# A nanobody against the PABC domain

A phenylalanine near the target's N-terminus sits among side chains from the starting nanobody's framework and its binding loops, CDR1 to CDR3. The target is the PABC domain of the cytoplasmic and nuclear polyadenylate-binding protein from Neurospora crassa.

Target sequence: GSFLQAQLATTQDPQAQKQIIGENLFPKIQAIQPALAGKITGMLLEMDNAELINLFEDDNALNVKVQEALAVYDEYLK

Starting nanobody: ELQLVESGGGLVQAGGSLTVSCAASGRTISDFNMGWSRQAPGKERELVAVITIFGSTSYADTVKGRFTISRDNAKNTLYLQMNSLKPEDTAMYYCAAEDAVDGDKEYWGQGTQVTVSG

A model of the two together, with the target as the first chain:
């Protein structure tokens, strides 16, 4: 947790912060969905940064959002 | 279990340079965001540099432009190059690791003393 806060403190630009958050979320998402981690991370990054930080800190909430994104992706492929 | 051992500390003159190293064992550092923290007597521990599993680096304002963090995953080793050292950089320097998947799992070394005179 403290590493993310140190990284976020280096910038006030929300888009730069979103990139930092994405780099930190990716390995967690990859552990849940190895094949689609990049796509799902990109889909989730549309959320507000405050919500994304909450997902980083709450594995259960992250898993729910990953499954929701996966369902959207599967529907897109139809 | 990840184990971290720092080395390379010592006495250096103000304006000088020093590299400290952190040898890791038990697990590969490729799974970890790595960092260097320092603590001077009577002060709070300060995380001064971070390098992610993707190689992105971040620095505290107090060291930006003077310190460079790097990692060598093949040697399982983390480095901190410290240039233009000042007396206020005097501290015990600790290698730190945070599991990239489970951020509650943090690992710390024993520290290496850096003393800047003058």
């Amino acid at each position: 947790g403290s590493f993310l806060q140190a990284q976020l403190a280096t910038t006030q630009d929300p888009q730069a912060q979103k990139q930092i958050i994405g780099e930190n979320l990716f390995p967690k998402i990859q552990a849940i969905q190895p094949a689609l981690a990049g796509k799902i991370t990109g889909m989730l990054l549309e959320m507000d940064n405050a919500e994304l930080i909450n997902l980083f800190e709450d594995d259960n909430a992250l898993n729910v959002k990953v499954q929701e994104a996966l369902a959207v992706y599967d529907e897109y492929l139809k | 279990e990840l184990q971290l051992v720092e080395s390379g500390g010592g006495l250096v003159q103000a304006g000088g340079s020093l590299t400290v190293s952190c040898a890791a064992s038990g697990r590969t550092i490729s799974d970890f965001n790595m960092g260097w923290s320092r603590q001077a007597p009577g002060k709070e521990r300060e995380l001064v540099a971070v390098i992610t599993i993707f190689g992105s680096t971040s620095y505290a304002d107090t060291v930006k432009g003077r310190f460079t963090i790097s990692r060598d995953n093949a040697k399982n080793t983390l480095y901190l190059q410290m240039n233009s050292l000042k007396p206020e950089d005097t501290a015990m320097y600790y290698c730190a690791a945070e599991d990239a998947v489970d951020g509650d799992k943090e690992y710390w070394g024993q520290g290496t003393q850096v003393t800047v005179s003058g």

All structures and binding effects here are computed, not measured. Numbering is sequential along each chain and follows no antibody scheme. Each round mutates the binder, starting from the best design so far, and is judged against that design.

## Around the target's F3 and N-terminus

Round 1. Is the N33H variant a tighter or a looser binder?

Prediction: Tighter. In CDR1, both asparagine and histidine lie against target F3, but histidine's ring may suit an aromatic neighbour better. Binder E98 and G103 also gain hydrogen bonds to the target backbone, at F3 and G1 respectively. N33H is kept.

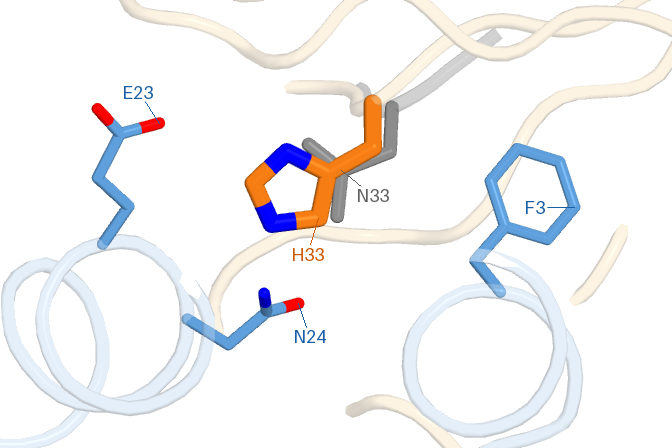
N33H with target F3, E23 and N24, showing the old side chain in gray, the new in orange and target residues in blue. Throughout, dashed lines are the polar contacts of just the one model drawn; some don't hold up in repeat predictions, and the text doesn't count them.

Round 2. In what direction, if any, do F32Y, S58T and G103T move binding?

Prediction: Upward. In CDR3, T103 keeps glycine's backbone hydrogen bond with target G1 and adds packing against target K28 and F56. Binder position 58 still meets target Q7, and position 32 still has no lasting contact. The added packing may explain the gain, though this round cannot separate the mutations. All three are kept.

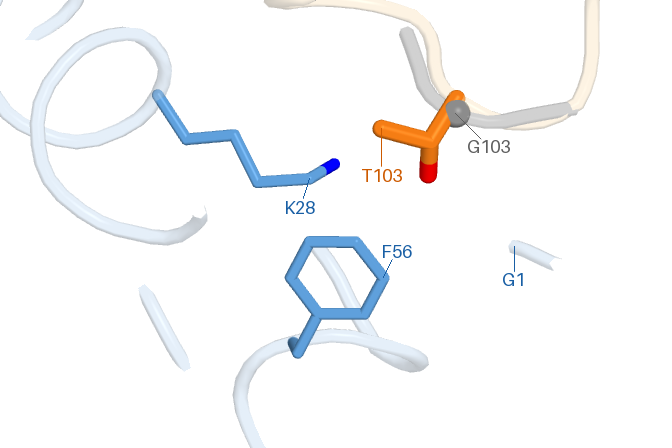
G103T with target G1, K28 and F56.

Round 3. Does K105A cost anything in binding?

Prediction: No, binding roughly holds. Neither side chain at this CDR3 position steadily touches the target. Some nearby contacts lapse without evident penalty, including binder T103's packing against target K28. K105 stays.

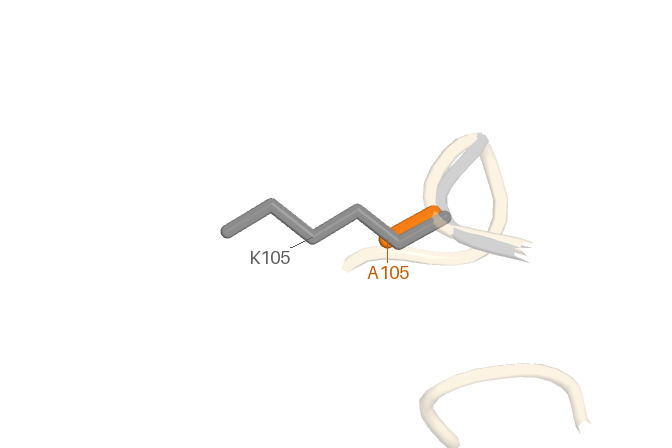
K105A, with no target residue close enough to draw.

## CDR2 against the target's helices

Round 4. Does T52N improve, impair or maintain binding?

Prediction: It likely maintains it. Threonine's hydroxyl and asparagine's amide each hydrogen-bond to target E23, suggesting that either donor serves this carboxylate. T52 stays.

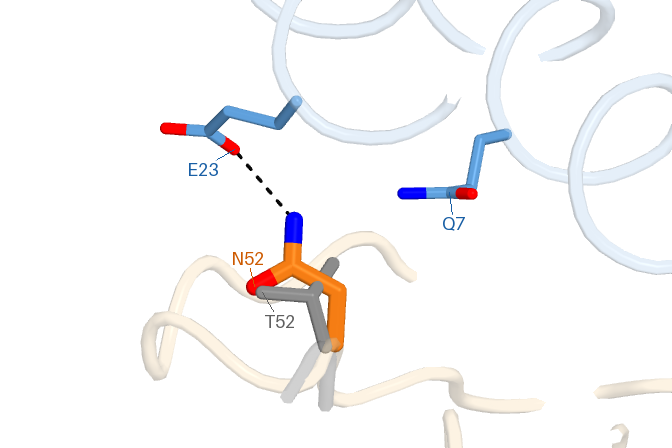
T52N with target Q7 and E23.

Round 5. Would the T58L variant lose grip on the target?

Prediction: Yes, its grip loosens. Leucine still meets target Q7 and also reaches I20, but binder L47 loses target F3 and binder T103 loses target K28. The longer side chain may nudge the binder out of its fit. T58 stays.

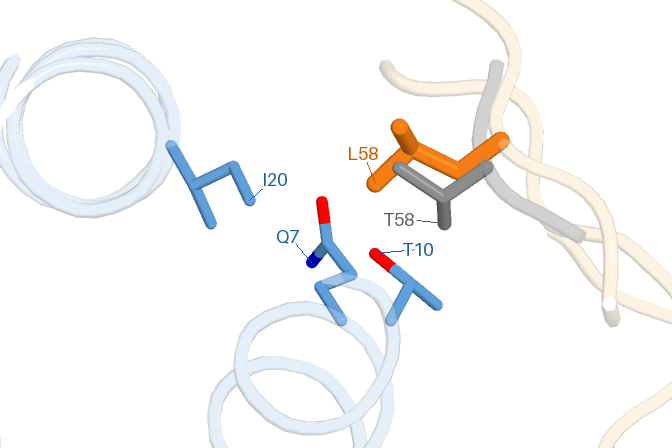
T58L with target Q7, T10 and I20.

## CDR3 and the neighbouring loops

Round 6. How does binding shift if the binder takes on H33N, K105A and E106V?

Prediction: It probably does not shift. N33 still touches target F3, A105 stays clear, and V106 gives up glutamate's hydrogen bonds to target G1 and S2. The contacts do not explain why undoing round 1 costs nothing here. None is kept.

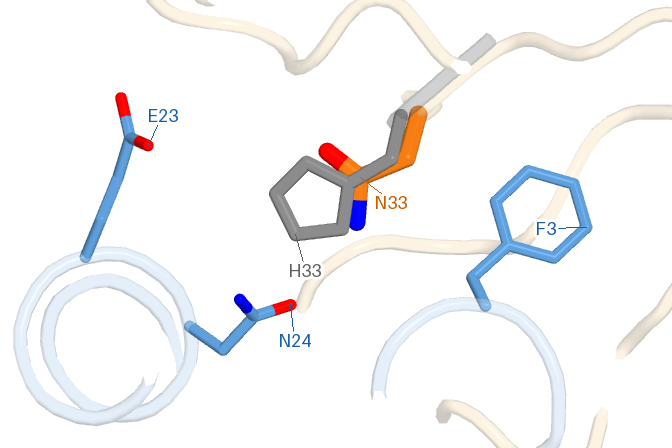
H33N with target F3, E23 and N24.

Round 7. Is the T103G variant a tighter or a looser binder?

Prediction: Much looser. Glycine preserves the backbone bond to target G1 but has no side chain to rest against target K28 and F56. Binder E106 also loses its bonds to the target backbone. This single reversal supports a role for threonine in round 2's gain, and T103 stays.

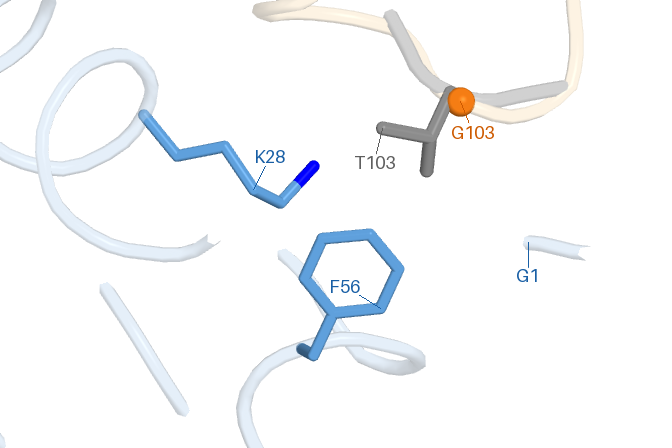
T103G with target G1, K28 and F56.

Round 8. Which way, if any, do T58N, A97I and T103I move binding?

Prediction: Sharply downward. I103 retains target G1 and F56 but loses K28. N58 adds a hydrogen bond to target Q7 and contact with T10, while binder position 97 still only grazes target F3. The missing hydroxyl at 103 or extra bulk at 97 could be responsible, but neither is tested alone. All three are dropped.

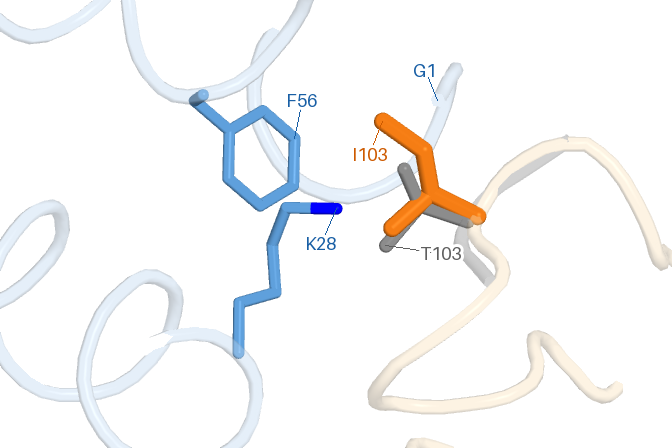
T103I with target G1, K28 and F56.

Round 9. Do I29L, H33N and I53G cost anything in binding?

Prediction: Yes, binding weakens. Glycine at CDR2 position 53 removes a nonpolar contact with target P27, and binder F54 loses that proline too. L29, like isoleucine, makes no lasting contact, and N33 still meets target F3. Uncovering the proline is a plausible cause, though the other mutations may contribute. None is kept.

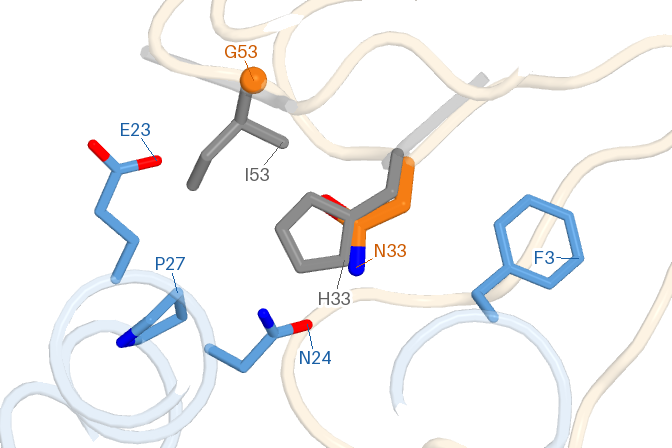
H33N and I53G with target F3, E23, N24 and P27.

Round 10. Do H33V, E98T and V101Y improve, impair or maintain binding?

Prediction: They likely impair it severely. V33 and T98 both touch target F3, but the shorter threonine loses glutamate's hydrogen bonds to the backbone of target G1, S2 and F3. Y101 keeps target P27 and bonds to Q30, giving up A31 and the backbone bond to K28. CDR3 seems to lose its anchoring, though no single mutation can be blamed. All are dropped.

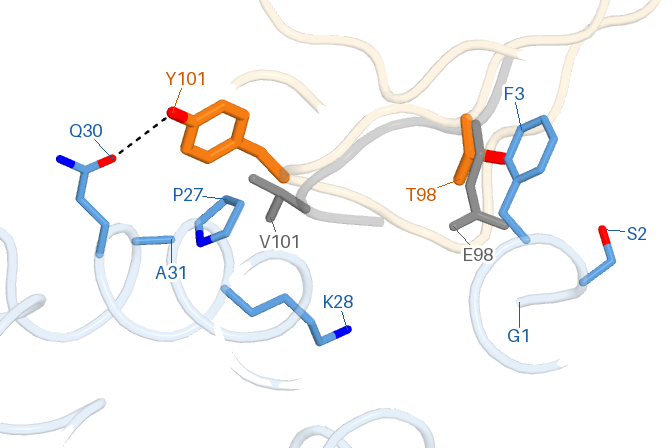
E98T and V101Y with target G1, S2, F3, P27, K28, Q30 and A31.

## The CDR1 and CDR2 surface

Round 11. Would the H33L variant lose grip on the target?

Prediction: Yes, its grip loosens. Leucine still contacts target F3, but binder F54 leaves target P27 and binder E106 loses its bonds to the target backbone. Hydrophobicity alone seems not to replace histidine's flat, polar ring. H33 stays.

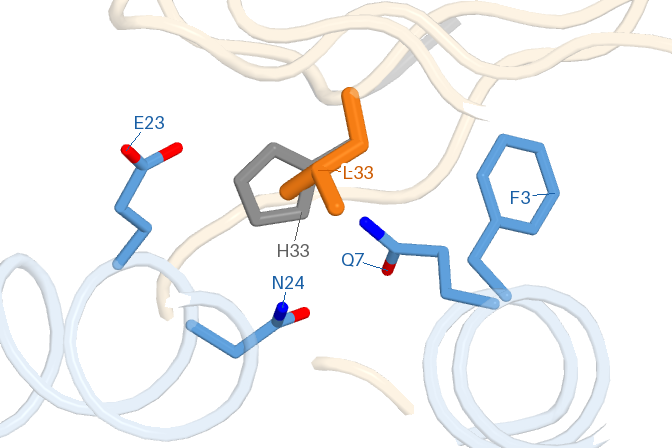
H33L with target F3, Q7, E23 and N24.

Round 12. How does binding shift with T57A?

Prediction: It probably strengthens slightly. Neither residue at this CDR2 position holds a target contact, so the effect is presumably indirect. The backbone of binder Y59 gains a hydrogen bond to target T10, while binder F54 leaves target P27. Both changes also occur in rounds 4 and 11, so they do not account for the gain alone. T57A is kept.

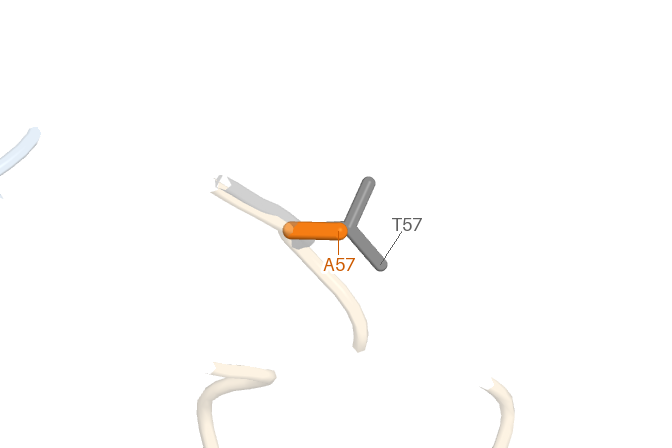
T57A, with no target residue close enough to draw.

Round 13. Is the F54Y variant a tighter or a looser binder?

Prediction: Neither; affinity is about the same. Tyrosine stays against target E23 but leaves F26. Hydrogen bonds to target T10 lapse, and binder D102 nears the like-charged target D59, while binder T52 gains packing against target E23. The added hydroxyl brings no evident benefit, so F54 stays.

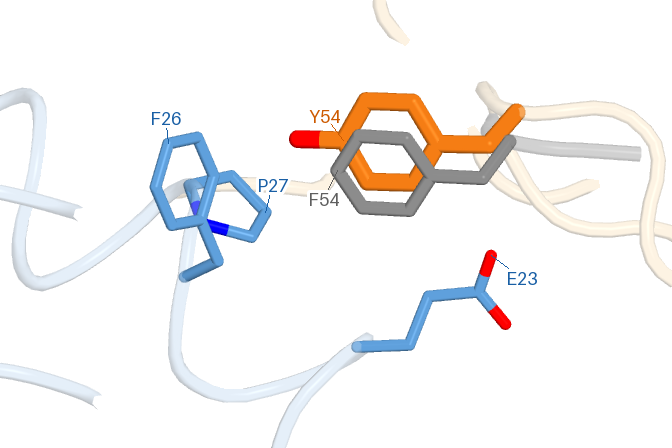
F54Y with target E23, F26 and P27.

## The loops around the target's N-terminus

Round 14. In what direction, if any, does E106V move binding?

Prediction: It stays about level. Valine cannot make this CDR3 glutamate's hydrogen bonds to target S2, and binder E98 loses its bonds to target G1 and S2. A new bond from binder H33 to target N24 may compensate. E106 stays.

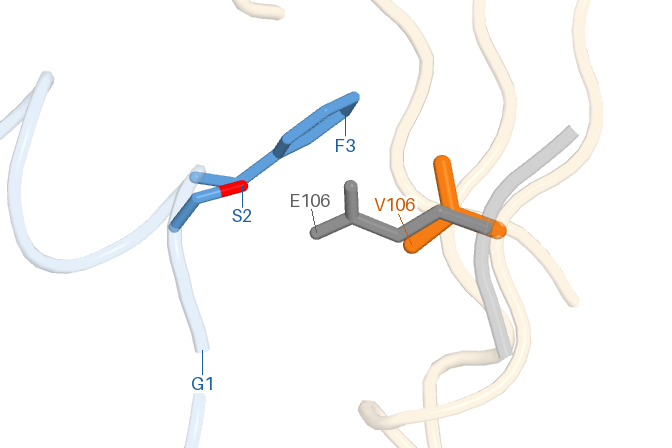
E106V with target G1, S2 and F3.

Round 15. Does E106L cost anything in binding?

Prediction: No, binding roughly holds. Leucine trades the bonds to target S2 for contact with F3, and the surrounding contacts rearrange as they do with valine. This position appears to accept charged or nonpolar side chains. E106 stays.

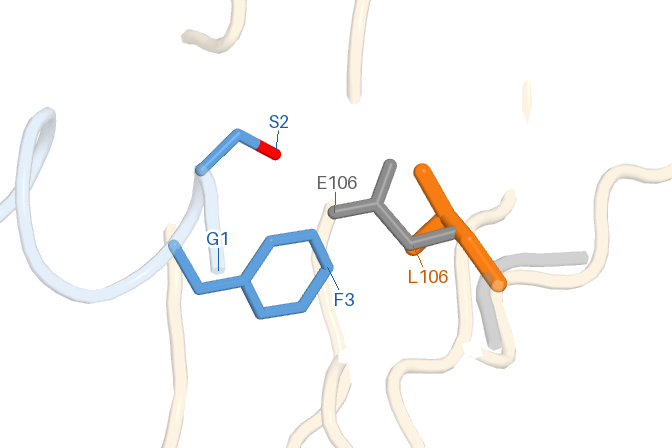
E106L with target G1, S2 and F3.

Round 16. With A57 now in the binder, does T103G improve, impair or maintain binding?

Prediction: It likely impairs it. Threonine here hydrogen-bonds to target K28 as well as lying against K28 and F56. Glycine retains only the backbone bond to target G1, again suggesting that the side chain matters. T103 stays.

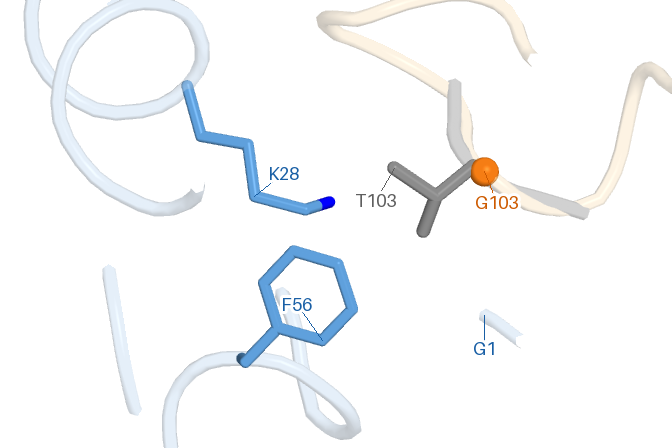
T103G with target G1, K28 and F56.

Round 17. Would the H33Y variant lose grip on the target?

Prediction: Yes, its grip loosens greatly. Tyrosine keeps target F3, reaches N24 and bonds to the backbone of E23. However, binder Y59 and K64 lose their bonds to target T10, and binder E98 loses its bond to target S2. The larger ring may displace the surrounding interface. H33 stays.

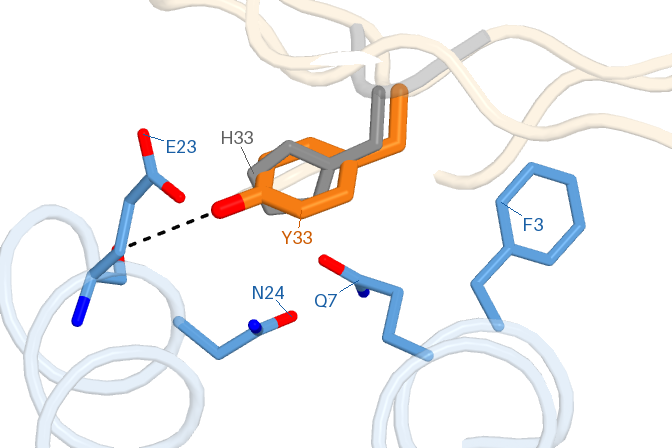
H33Y with target F3, Q7, E23 and N24.

## The whole interface

The best design overall comes from round 12 and carries F32Y, N33H, T57A, S58T and G103T. It is predicted to bind far better than the starting nanobody, and its interface is modelled with confidence.

Final sequence: ELQLVESGGGLVQAGGSLTVSCAASGRTISDYHMGWSRQAPGKERELVAVITIFGSATYADTVKGRFTISRDNAKNTLYLQMNSLKPEDTAMYYCAAEDAVDTDKEYWGQGTQVTVSG

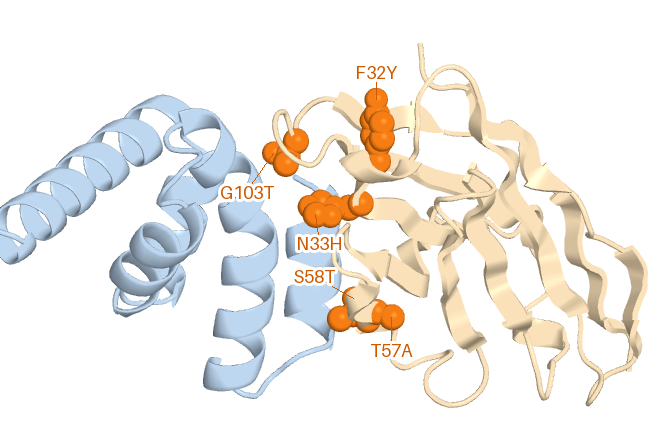
The final complex, with the target in pale blue, the binder in pale orange and side chains that differ from the start as orange spheres.

The predictions favor a binder that surrounds target F3 with H33, L47, V50, A96 and E98, with histidine's compact polar ring the best of the side chains tried at 33. At binder position 103 they favor threonine, small and polar yet able to pack against target K28 and F56.

They also favor keeping nonpolar I53 and V101 over target P27 and the E98 carboxylate at the target's N-terminal backbone, although that evidence comes from combined mutations. In CDR2, a hydrogen-bond donor at 52 and an aromatic ring at 54 suit target E23, threonine at 58 suits target Q7, and alanine at 57 helps slightly. Binder positions 105 and 106 tolerate the replacements tried.

The predictions argue against glycine at 103, leucine or tyrosine at 33, and leucine at 58. On this target, a larger side chain can gain local contacts and still weaken the modelled interface as a whole.